Client: I have a nanobody aimed at a META domain-containing protein from Cellulomonas. How does it sit?

Target, possibly a single domain: MSGLAGTWTVVRIGTAATAEGAQGRPSLTFEGDGQVFGYGGVNRLRGTWTLDVDRLAFGPVVATRMAGPDDVTATETALLALLARPARLTLQGGPDHAVLHGVDGTEAELVREVGA

Starting nanobody, numbered sequentially along the chain: QVQLQESGGGLVAAGGSLRLSCAASGNLSSLPLVGWYRQAPGKERELVASILSDGDTDYADSVKGRFTISRDNAKNTVYLAMASLKPEDTAVYYCAATNGSIIVFPPEDEDDFDYWGQGTQVTVSS

Predicted starting complex, target first:
């Protein structure tokens, strides 16, 4: 059973809380078939994912080409930089909190979305 | 360090068909975006078709319904099948690709591509 499947809000990248875009905060949805979809704060994202033990890797991430406010764009840029390389995934005390540890030490905190 | 080589250009009568090939020197599966550009005499180079590694495609309005881009990763080749050709399709056709980890799709300009072929001439006679 994949503990990662489902939709997660990206609540922090590094030391900064993520900015809220027009459609909310950044999010990633991991499908059981290896597809991932998301919202970076400005653009919609899609790609593939694999998890080998705790090594989470993405295929090339495809984004739409919309422009947005500077703070939301900075958040999205930081998220995309993290997704561009494999990361180590850890769960934080339960199945609804996760941290992605980038190869450069940058962390992203993910909180599972439950309910509508 | 990817090299792209186009082939399949030539002279064809209006209404005819051609299939262009773009052979990649590296592993095509590592090229998430490939596109075909063309440049007619006296005009700016324009994107005609593009294809993602997942098979999603985009076309310029001027070629929709007539051109089909496809990829065959086993042969390290991307194709442009051109049908119902018109004299205004006369141009040098270029293959372009990028191996970036982040891809903006559909592509908008030449800066979205890192690698370019040398081009193949297509001439459509009236």
């Amino acid at each position: 059973m994949s503990g990662l499947a489902g939709t997660w809000t990206v609540v922090r990248i590094g030391t900064a809380a993520t900015a809220e875009g027009a459609q909310g905060r950044p999010s990633l949805t991991f499908e059981g078939d290896g597809q991932v979809f998301g919202y970076g704060g400005v653009n919609r994202l899609r790609g593939t994912w694999t998890l080998d033990v705790d090594r989470l890797a993405f295929g090339p991430v495809v984004a739409t080409r919309m422009a947005g406010p500077d703070d939301v764009t900075a958040t999205e840029t930081a998220l995309l930089a993290l997704l561009a390389r494999p990361a180590r995934l850890t769960l934080q005390g339960g199945p609804d909190h996760a941290v992605l540890h980038g190869v450069d030490g940058t962390e992203a905190e993910l909180v599972r979305e439950v309910g509508a | 360090q990817v090299q792209l080589q186009e082939s399949g250009g030539g002279l064809v009568a209006a209404g005819g068909s051609l299939r262009l090939s773009c052979a990649a020197s590296g592993n095509l599966s590592s090229l998430p975006l490939v596109g075909w550009y063309r440049q007619a005499p006296g005009k700016e180079r324009e994107l005609v078709a593009s294809i993602l590694s997942d098979g999603d495609t985009d076309y310029a309005d001027s070629v929709k319904g007539r051109f089909t881009i496809s990829r065959d990763n086993a042969k390290n080749t991307v194709y442009l099948a051109m049908a119902s050709l018109k004299p205004e399709d006369t141009a040098v056709y270029y293959c372009a690709a990028t191996n970036g980890s982040i891809i903006v799709f559909p592509p908008e300009d030449e800066d979205d591509f890192d690698y370019w072929g040398q081009g193949t001439q297509v001439t459509v006679s009236s």

Consultant: The structures are computed, and every effect on binding reflects a model's assessment of the interface rather than a measurement. CDR3 runs alongside a target strand, with binder S101, I103 and F105 hydrogen-bonding backbone to backbone with target V61 and A63. Binder S101 and I102 rest against target helix residues A84 and L80, while binder V104, P106 and E108 meet target R65.

In CDR2, L52 touches target V62, and D54 and D56 form salt bridges with target R46. In CDR1, P32 lies against target P60.

Client: Give me a call on D109E: keep, cut, or indifferent?

Consultant: Indifferent; predicted binding is flat. This CDR3 position makes no lasting target contact with either acid, so the extra methylene apparently reaches nothing useful. The starting design remains our template, the best design so far, on which each mutant is built.

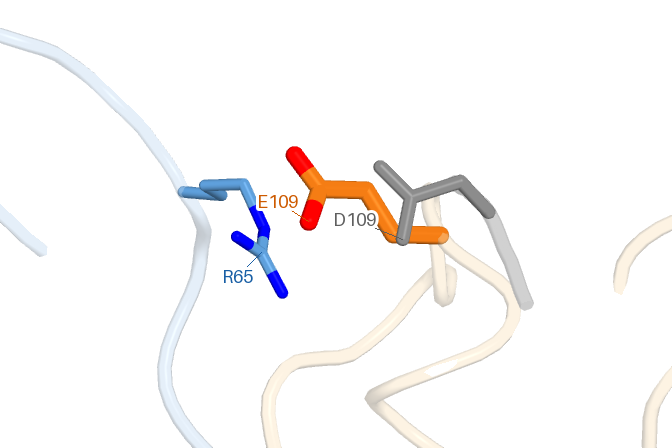
Binder D109E near target R65, with the old side chain gray, the new one orange and target residues blue. The close-ups each come from a single predicted structure, whose polar contacts are dashed; the text counts only contacts that most of the models share.

Client: Hypothetically, would P106A make binding worse or better?

Consultant: Much worse, by prediction. Binder P106 hydrogen-bonds through its backbone to target R65, and the alanine mutant has no reliable docked position. Alanine has the same backbone carbonyl, so the loss may come from removing the ring that holds CDR3 in shape.

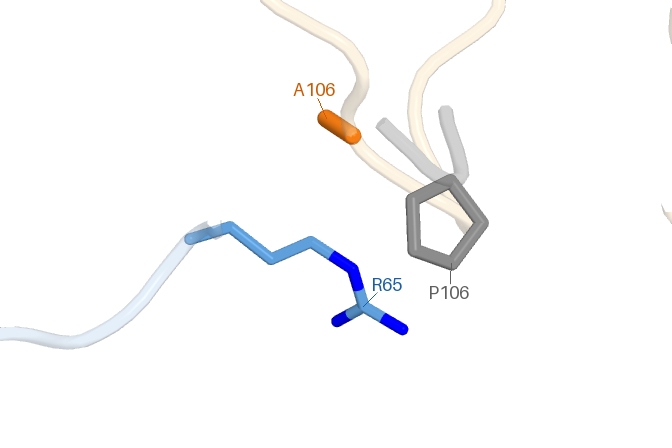
Binder P106A and target R65, with the mutant overlaid on the earlier design's pose.

Client: What is the expected outcome of I103F relative to the template?

Consultant: Likely severely impaired. Binder I103 sits in the middle of the strand pairing, bonding to the backbone of target V61 and A63 while its side chain rests on V62. With phenylalanine, the model cannot place the binder confidently. Isoleucine's beta branch favors an extended backbone, and a broad ring may suit this spot poorly.

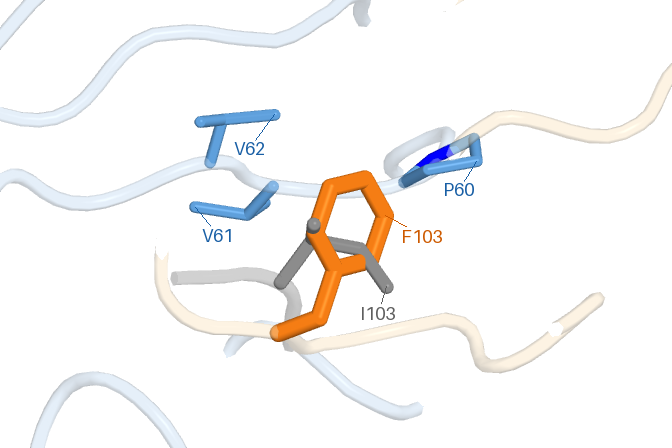
Binder I103F with target P60, V61 and V62.

Client: Can I order S53N+S101L without worrying about losing binding?

Consultant: No, predicted binding drops. Binder position 53, in CDR2, has no stable target contact before or after. L101 keeps serine's backbone bond to target V61 and its contact with A84. The contacts don't explain the decline, and neither mutation can be blamed alone.

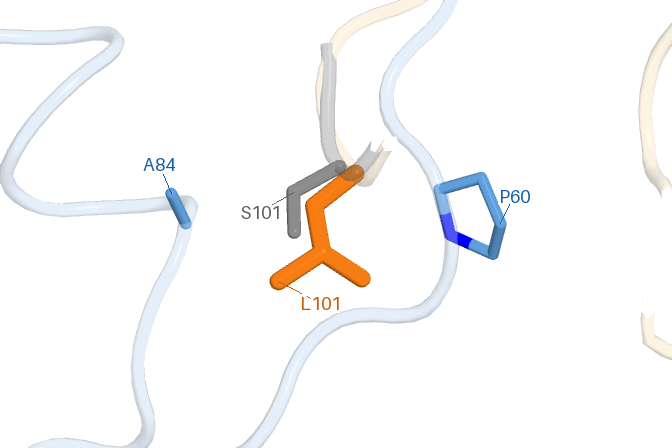
Binder S101L with target P60 and A84.

Client: Keep or cut P32W?

Consultant: Cut; modelled binding worsens. Tryptophan lies against target P60 as the binder's proline does, and binder S101 even gains a hydrogen bond to the backbone of target A84. Aromatic rings often stack well on proline, but any such benefit may be outweighed by a change in CDR1's shape.

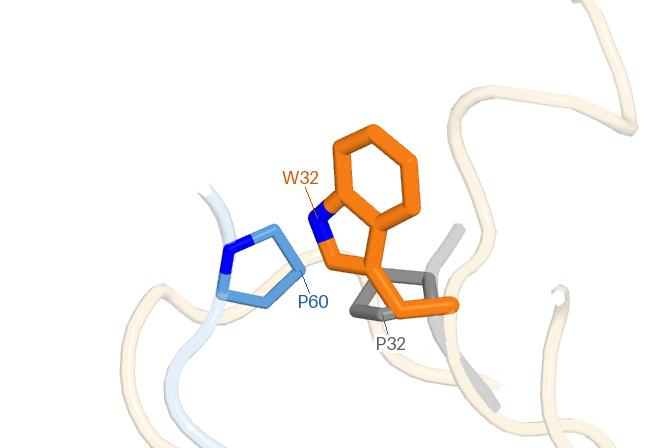
Binder P32W beside target P60.

Client: Would F105W+E108R make it a worse binder or a better one?

Consultant: Better, the model predicts, and this becomes the template. Binder W105 keeps the backbone bond to target A63 and adds contact with V62, plausibly because the larger indole covers more of that hydrophobic side chain. R108 still rests against target R65, but replaces a salt bridge with two positive charges close together. That makes tryptophan the more appealing explanation, though the pair doesn't isolate it.

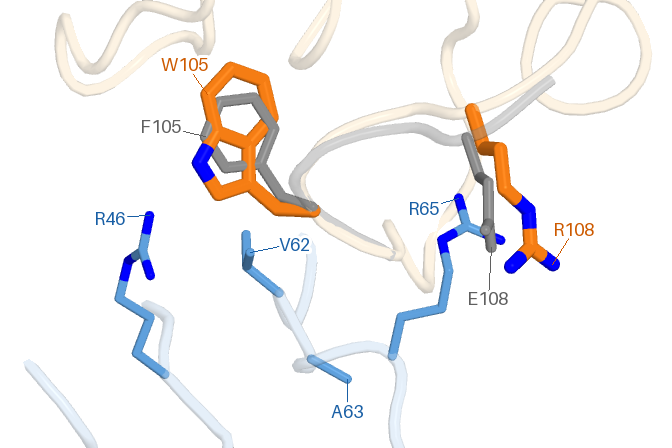
Binder F105W+E108R with target R46, V62, A63 and R65.

Client: How should I103L compare with that new template?

Consultant: Binding is likely impaired. Leucine keeps the backbone bonds to target V61 and A63, and touches P60 as well as V62, but binder P106 loses its bond to target R65. Moving the branch one carbon outward may shift the loop enough to disturb its far end.

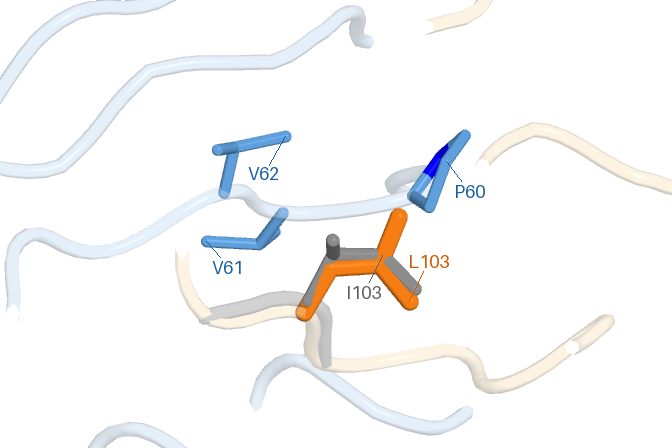
Binder I103L with target P60, V61 and V62.

Client: Is P32M+I103L safe to order?

Consultant: No, expect a steep drop in binding. The template's contacts from these positions, including those with target P60 and V62, give way to an uncertain pose. Since I103L alone costs less, flexible methionine in place of the CDR1 proline probably adds to the damage.

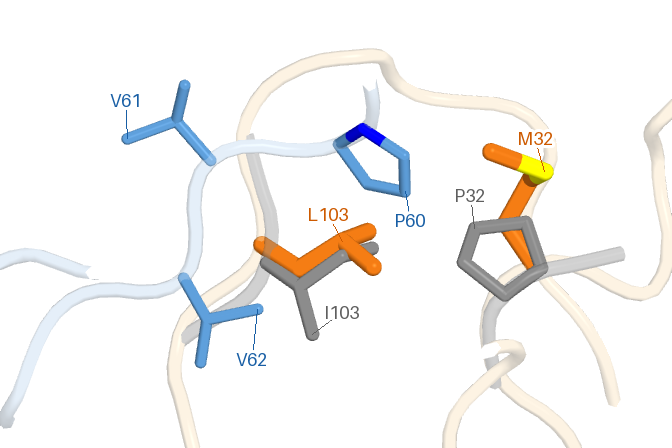
Binder P32M+I103L with target P60, V61 and V62.

Client: Your call on I103N?

Consultant: Cut; predicted binding falls sharply, and no convincing pose emerges. Asparagine could in principle make isoleucine's backbone bonds, but it offers a polar amide to hydrophobic target V62 and is less inclined to form a strand.

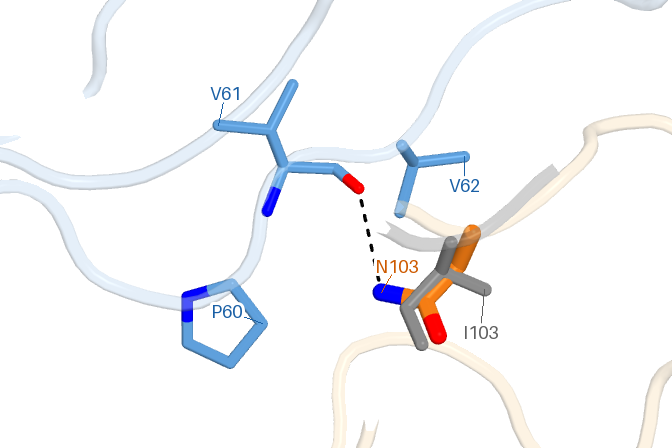
Binder I103N with target P60, V61 and V62.

Client: Suppose I try L52V+I103Y. Worse or better?

Consultant: Far worse in the prediction, with the binder's placement unresolved. Both original side chains lean on target V62. Valine shortens the reach from CDR2, while tyrosine puts a ring where phenylalanine already fares badly. Tyrosine could account for the loss, but their effects aren't separated.

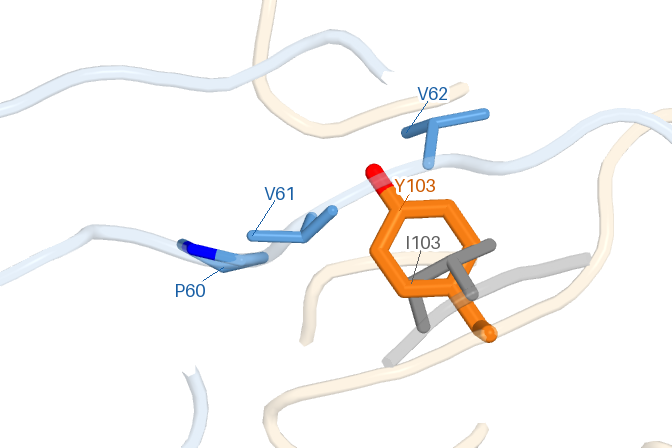
Binder I103Y with target P60, V61 and V62.

Client: What do you expect from S30R+S101G?

Consultant: Likely weaker binding than the template. Binder position 30, in CDR1, makes no consistent target contact either way. In the current template, S101 both touches target A84 and hydrogen-bonds to its backbone. Glycine loses these, keeping only the backbone bond to target V61. That lost helix contact and a looser loop are plausible causes, though S30R may contribute.

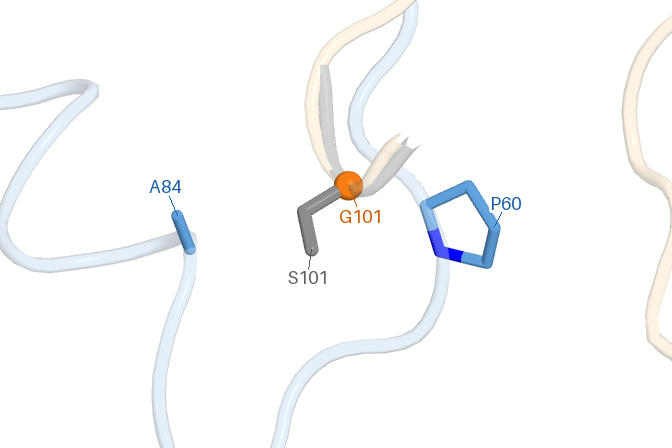
Binder S101G with target P60 and A84.

Client: Can I order D112E without risking binding?

Consultant: Yes, predicted binding improves, and we carry it into the template. Binder D112, in CDR3, forms a salt bridge with target R65 by this stage, and glutamate preserves it. The partner is unchanged, so I infer that the longer side chain meets the arginine with better geometry.

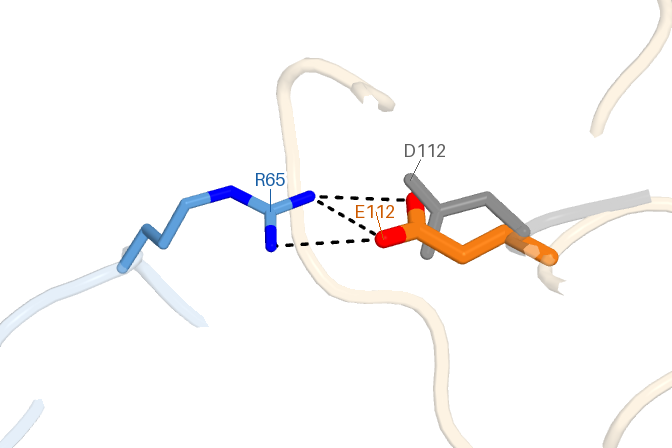
Binder D112E with target R65.

Client: S101P+V104M: keep, cut, or indifferent?

Consultant: Indifferent; computed binding is about level, so the template stays. Binder P101 loses serine's hydrogen bond to target A84, but still touches it and keeps the backbone bond to V61. M104 retains valine's contact with target R65, adds a backbone hydrogen bond to it and reaches A63. The additions bring no evident net gain.

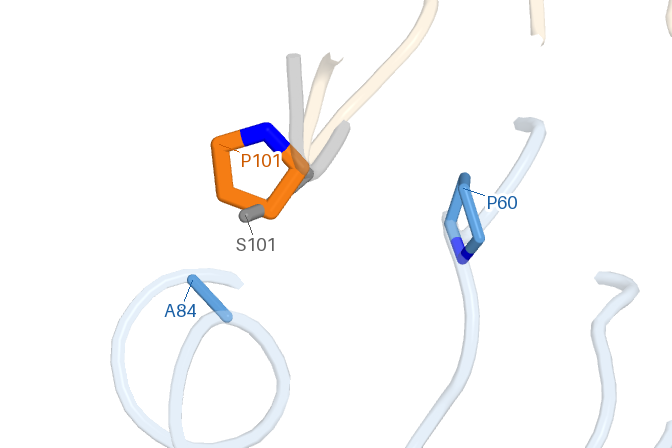
Binder S101P with target P60 and A84.

Client: Would I103W weaken or strengthen binding?

Consultant: It is predicted to weaken it greatly. Isoleucine's strand pairing and contact with target V62 give way to a pose the model cannot settle. As with the other aromatics here, the ring is probably the wrong size and shape.

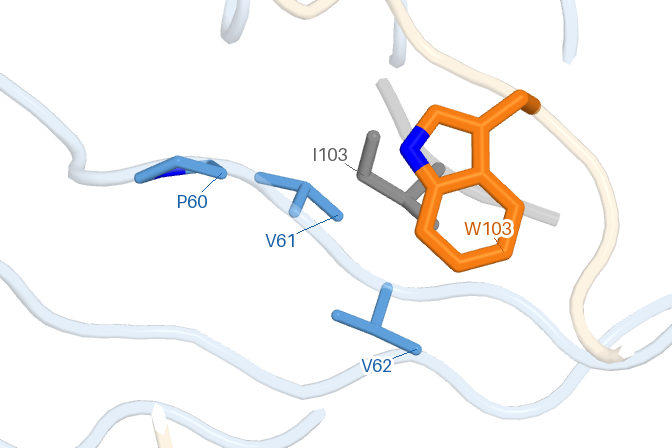
Binder I103W with target P60, V61 and V62, the mutant overlaid on the earlier design's pose.

Client: And the expected outcome of S101P alone?

Consultant: Likely comparable to the template, which keeps serine. Again proline retains the bond to target V61 and the contact with A84, losing the hydrogen bond to the latter. That bond looks dispensable, at least with a compact ring in place. It also suggests V104M is roughly neutral alongside proline.

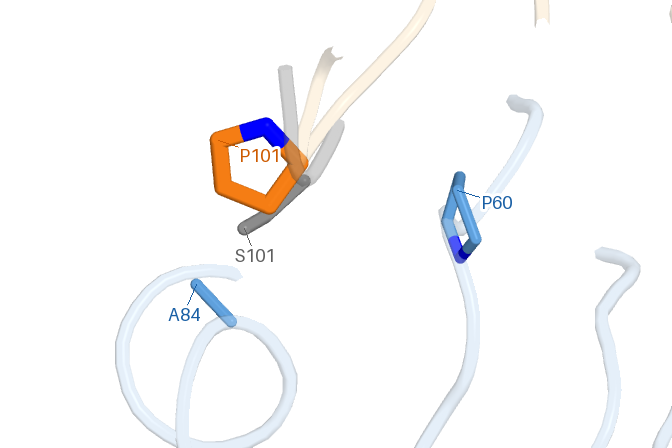
Binder S101P alone, with target P60 and A84.

Client: Could I order R108A and keep binding?

Consultant: Yes, predicted binding holds steady, though the template keeps arginine. Alanine still touches target R65 and removes the neighboring positive charge, while binder V104 gains a backbone bond to R65. The arginine side chain seems to contribute little overall, which points indirectly to W105 for the earlier gain.

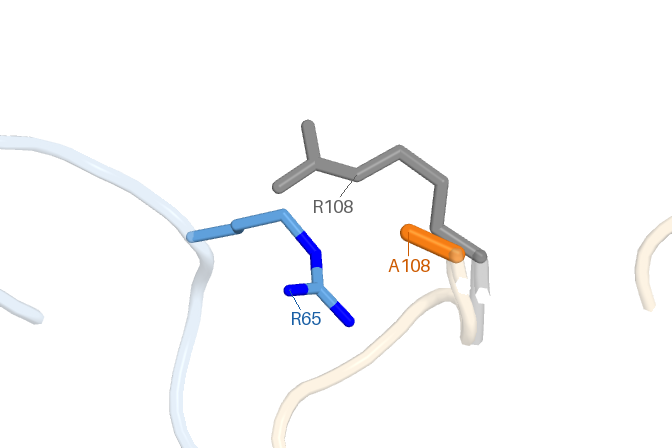
Binder R108A with target R65.

Client: What's your call on L52M+P107G?

Consultant: Cut; modelled binding is much worse. Binder M52 only grazes target V62, which leucine rests against, and W105 loses its V62 contact too. G107 gains a backbone bond to target R65, which proline only brushes, while binder R108 loses contact with R65. Poorer coverage of V62 or a more flexible CDR3 could be responsible; the pair doesn't tell us which.

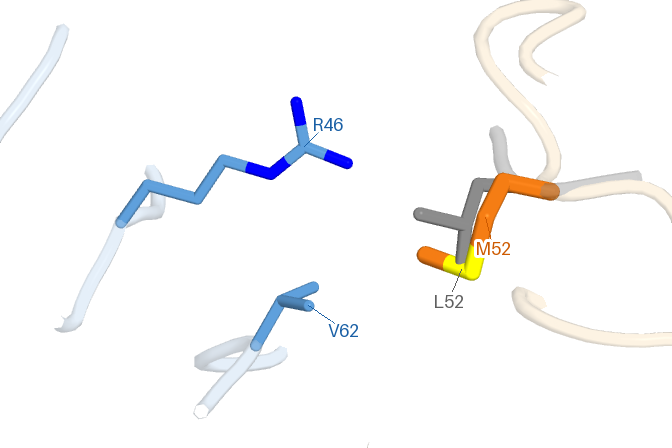
Binder L52M with target R46 and V62.

Client: Which design comes out best overall?

Consultant: The one carrying F105W+E108R+D112E. It is predicted to bind far better than the start, with a confidently modelled interface.

Its sequence: QVQLQESGGGLVAAGGSLRLSCAASGNLSSLPLVGWYRQAPGKERELVASILSDGDTDYADSVKGRFTISRDNAKNTVYLAMASLKPEDTAVYYCAATNGSIIVWPPRDEDEFDYWGQGTQVTVSS

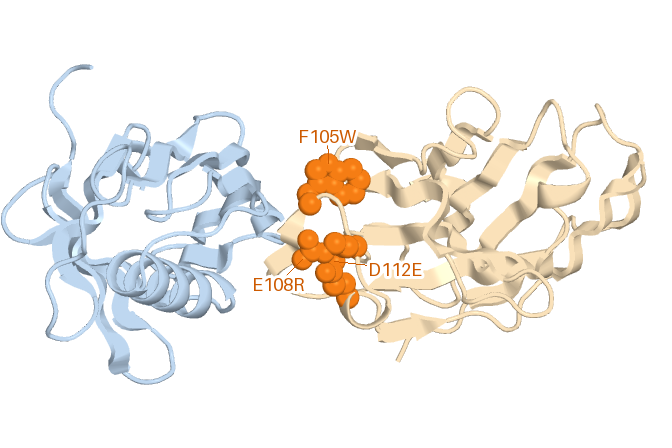
The final complex, with the target pale blue, the binder pale orange and side chains that differ from the start as orange spheres.

Client: So what does this target want from a binder?

Consultant: The predictions favor a CDR3 that pairs with the backbone of target V61 and A63 and covers V62 with hydrophobic side chains. Binder 103 prefers isoleucine to every replacement tried, with L52 and W105 completing the cover. Around target R65, they favor proline at binder 106 and glutamate over aspartate at 112, while 108 accepts arginine or alanine.

Serine or proline suits binder 101, beside target A84, and P32 is best retained against target P60. Binder I102 contacts target V61, L80 and A84, and D54 and D56 pair with target R46, but these positions are never varied, so their importance is untested.

Avoid aromatics, asparagine and even leucine at 103, and be wary of replacing the prolines at 32 and 106. Extra contacts alone don't guarantee better predicted binding; preserving the loop's fit along the target strand appears to matter more.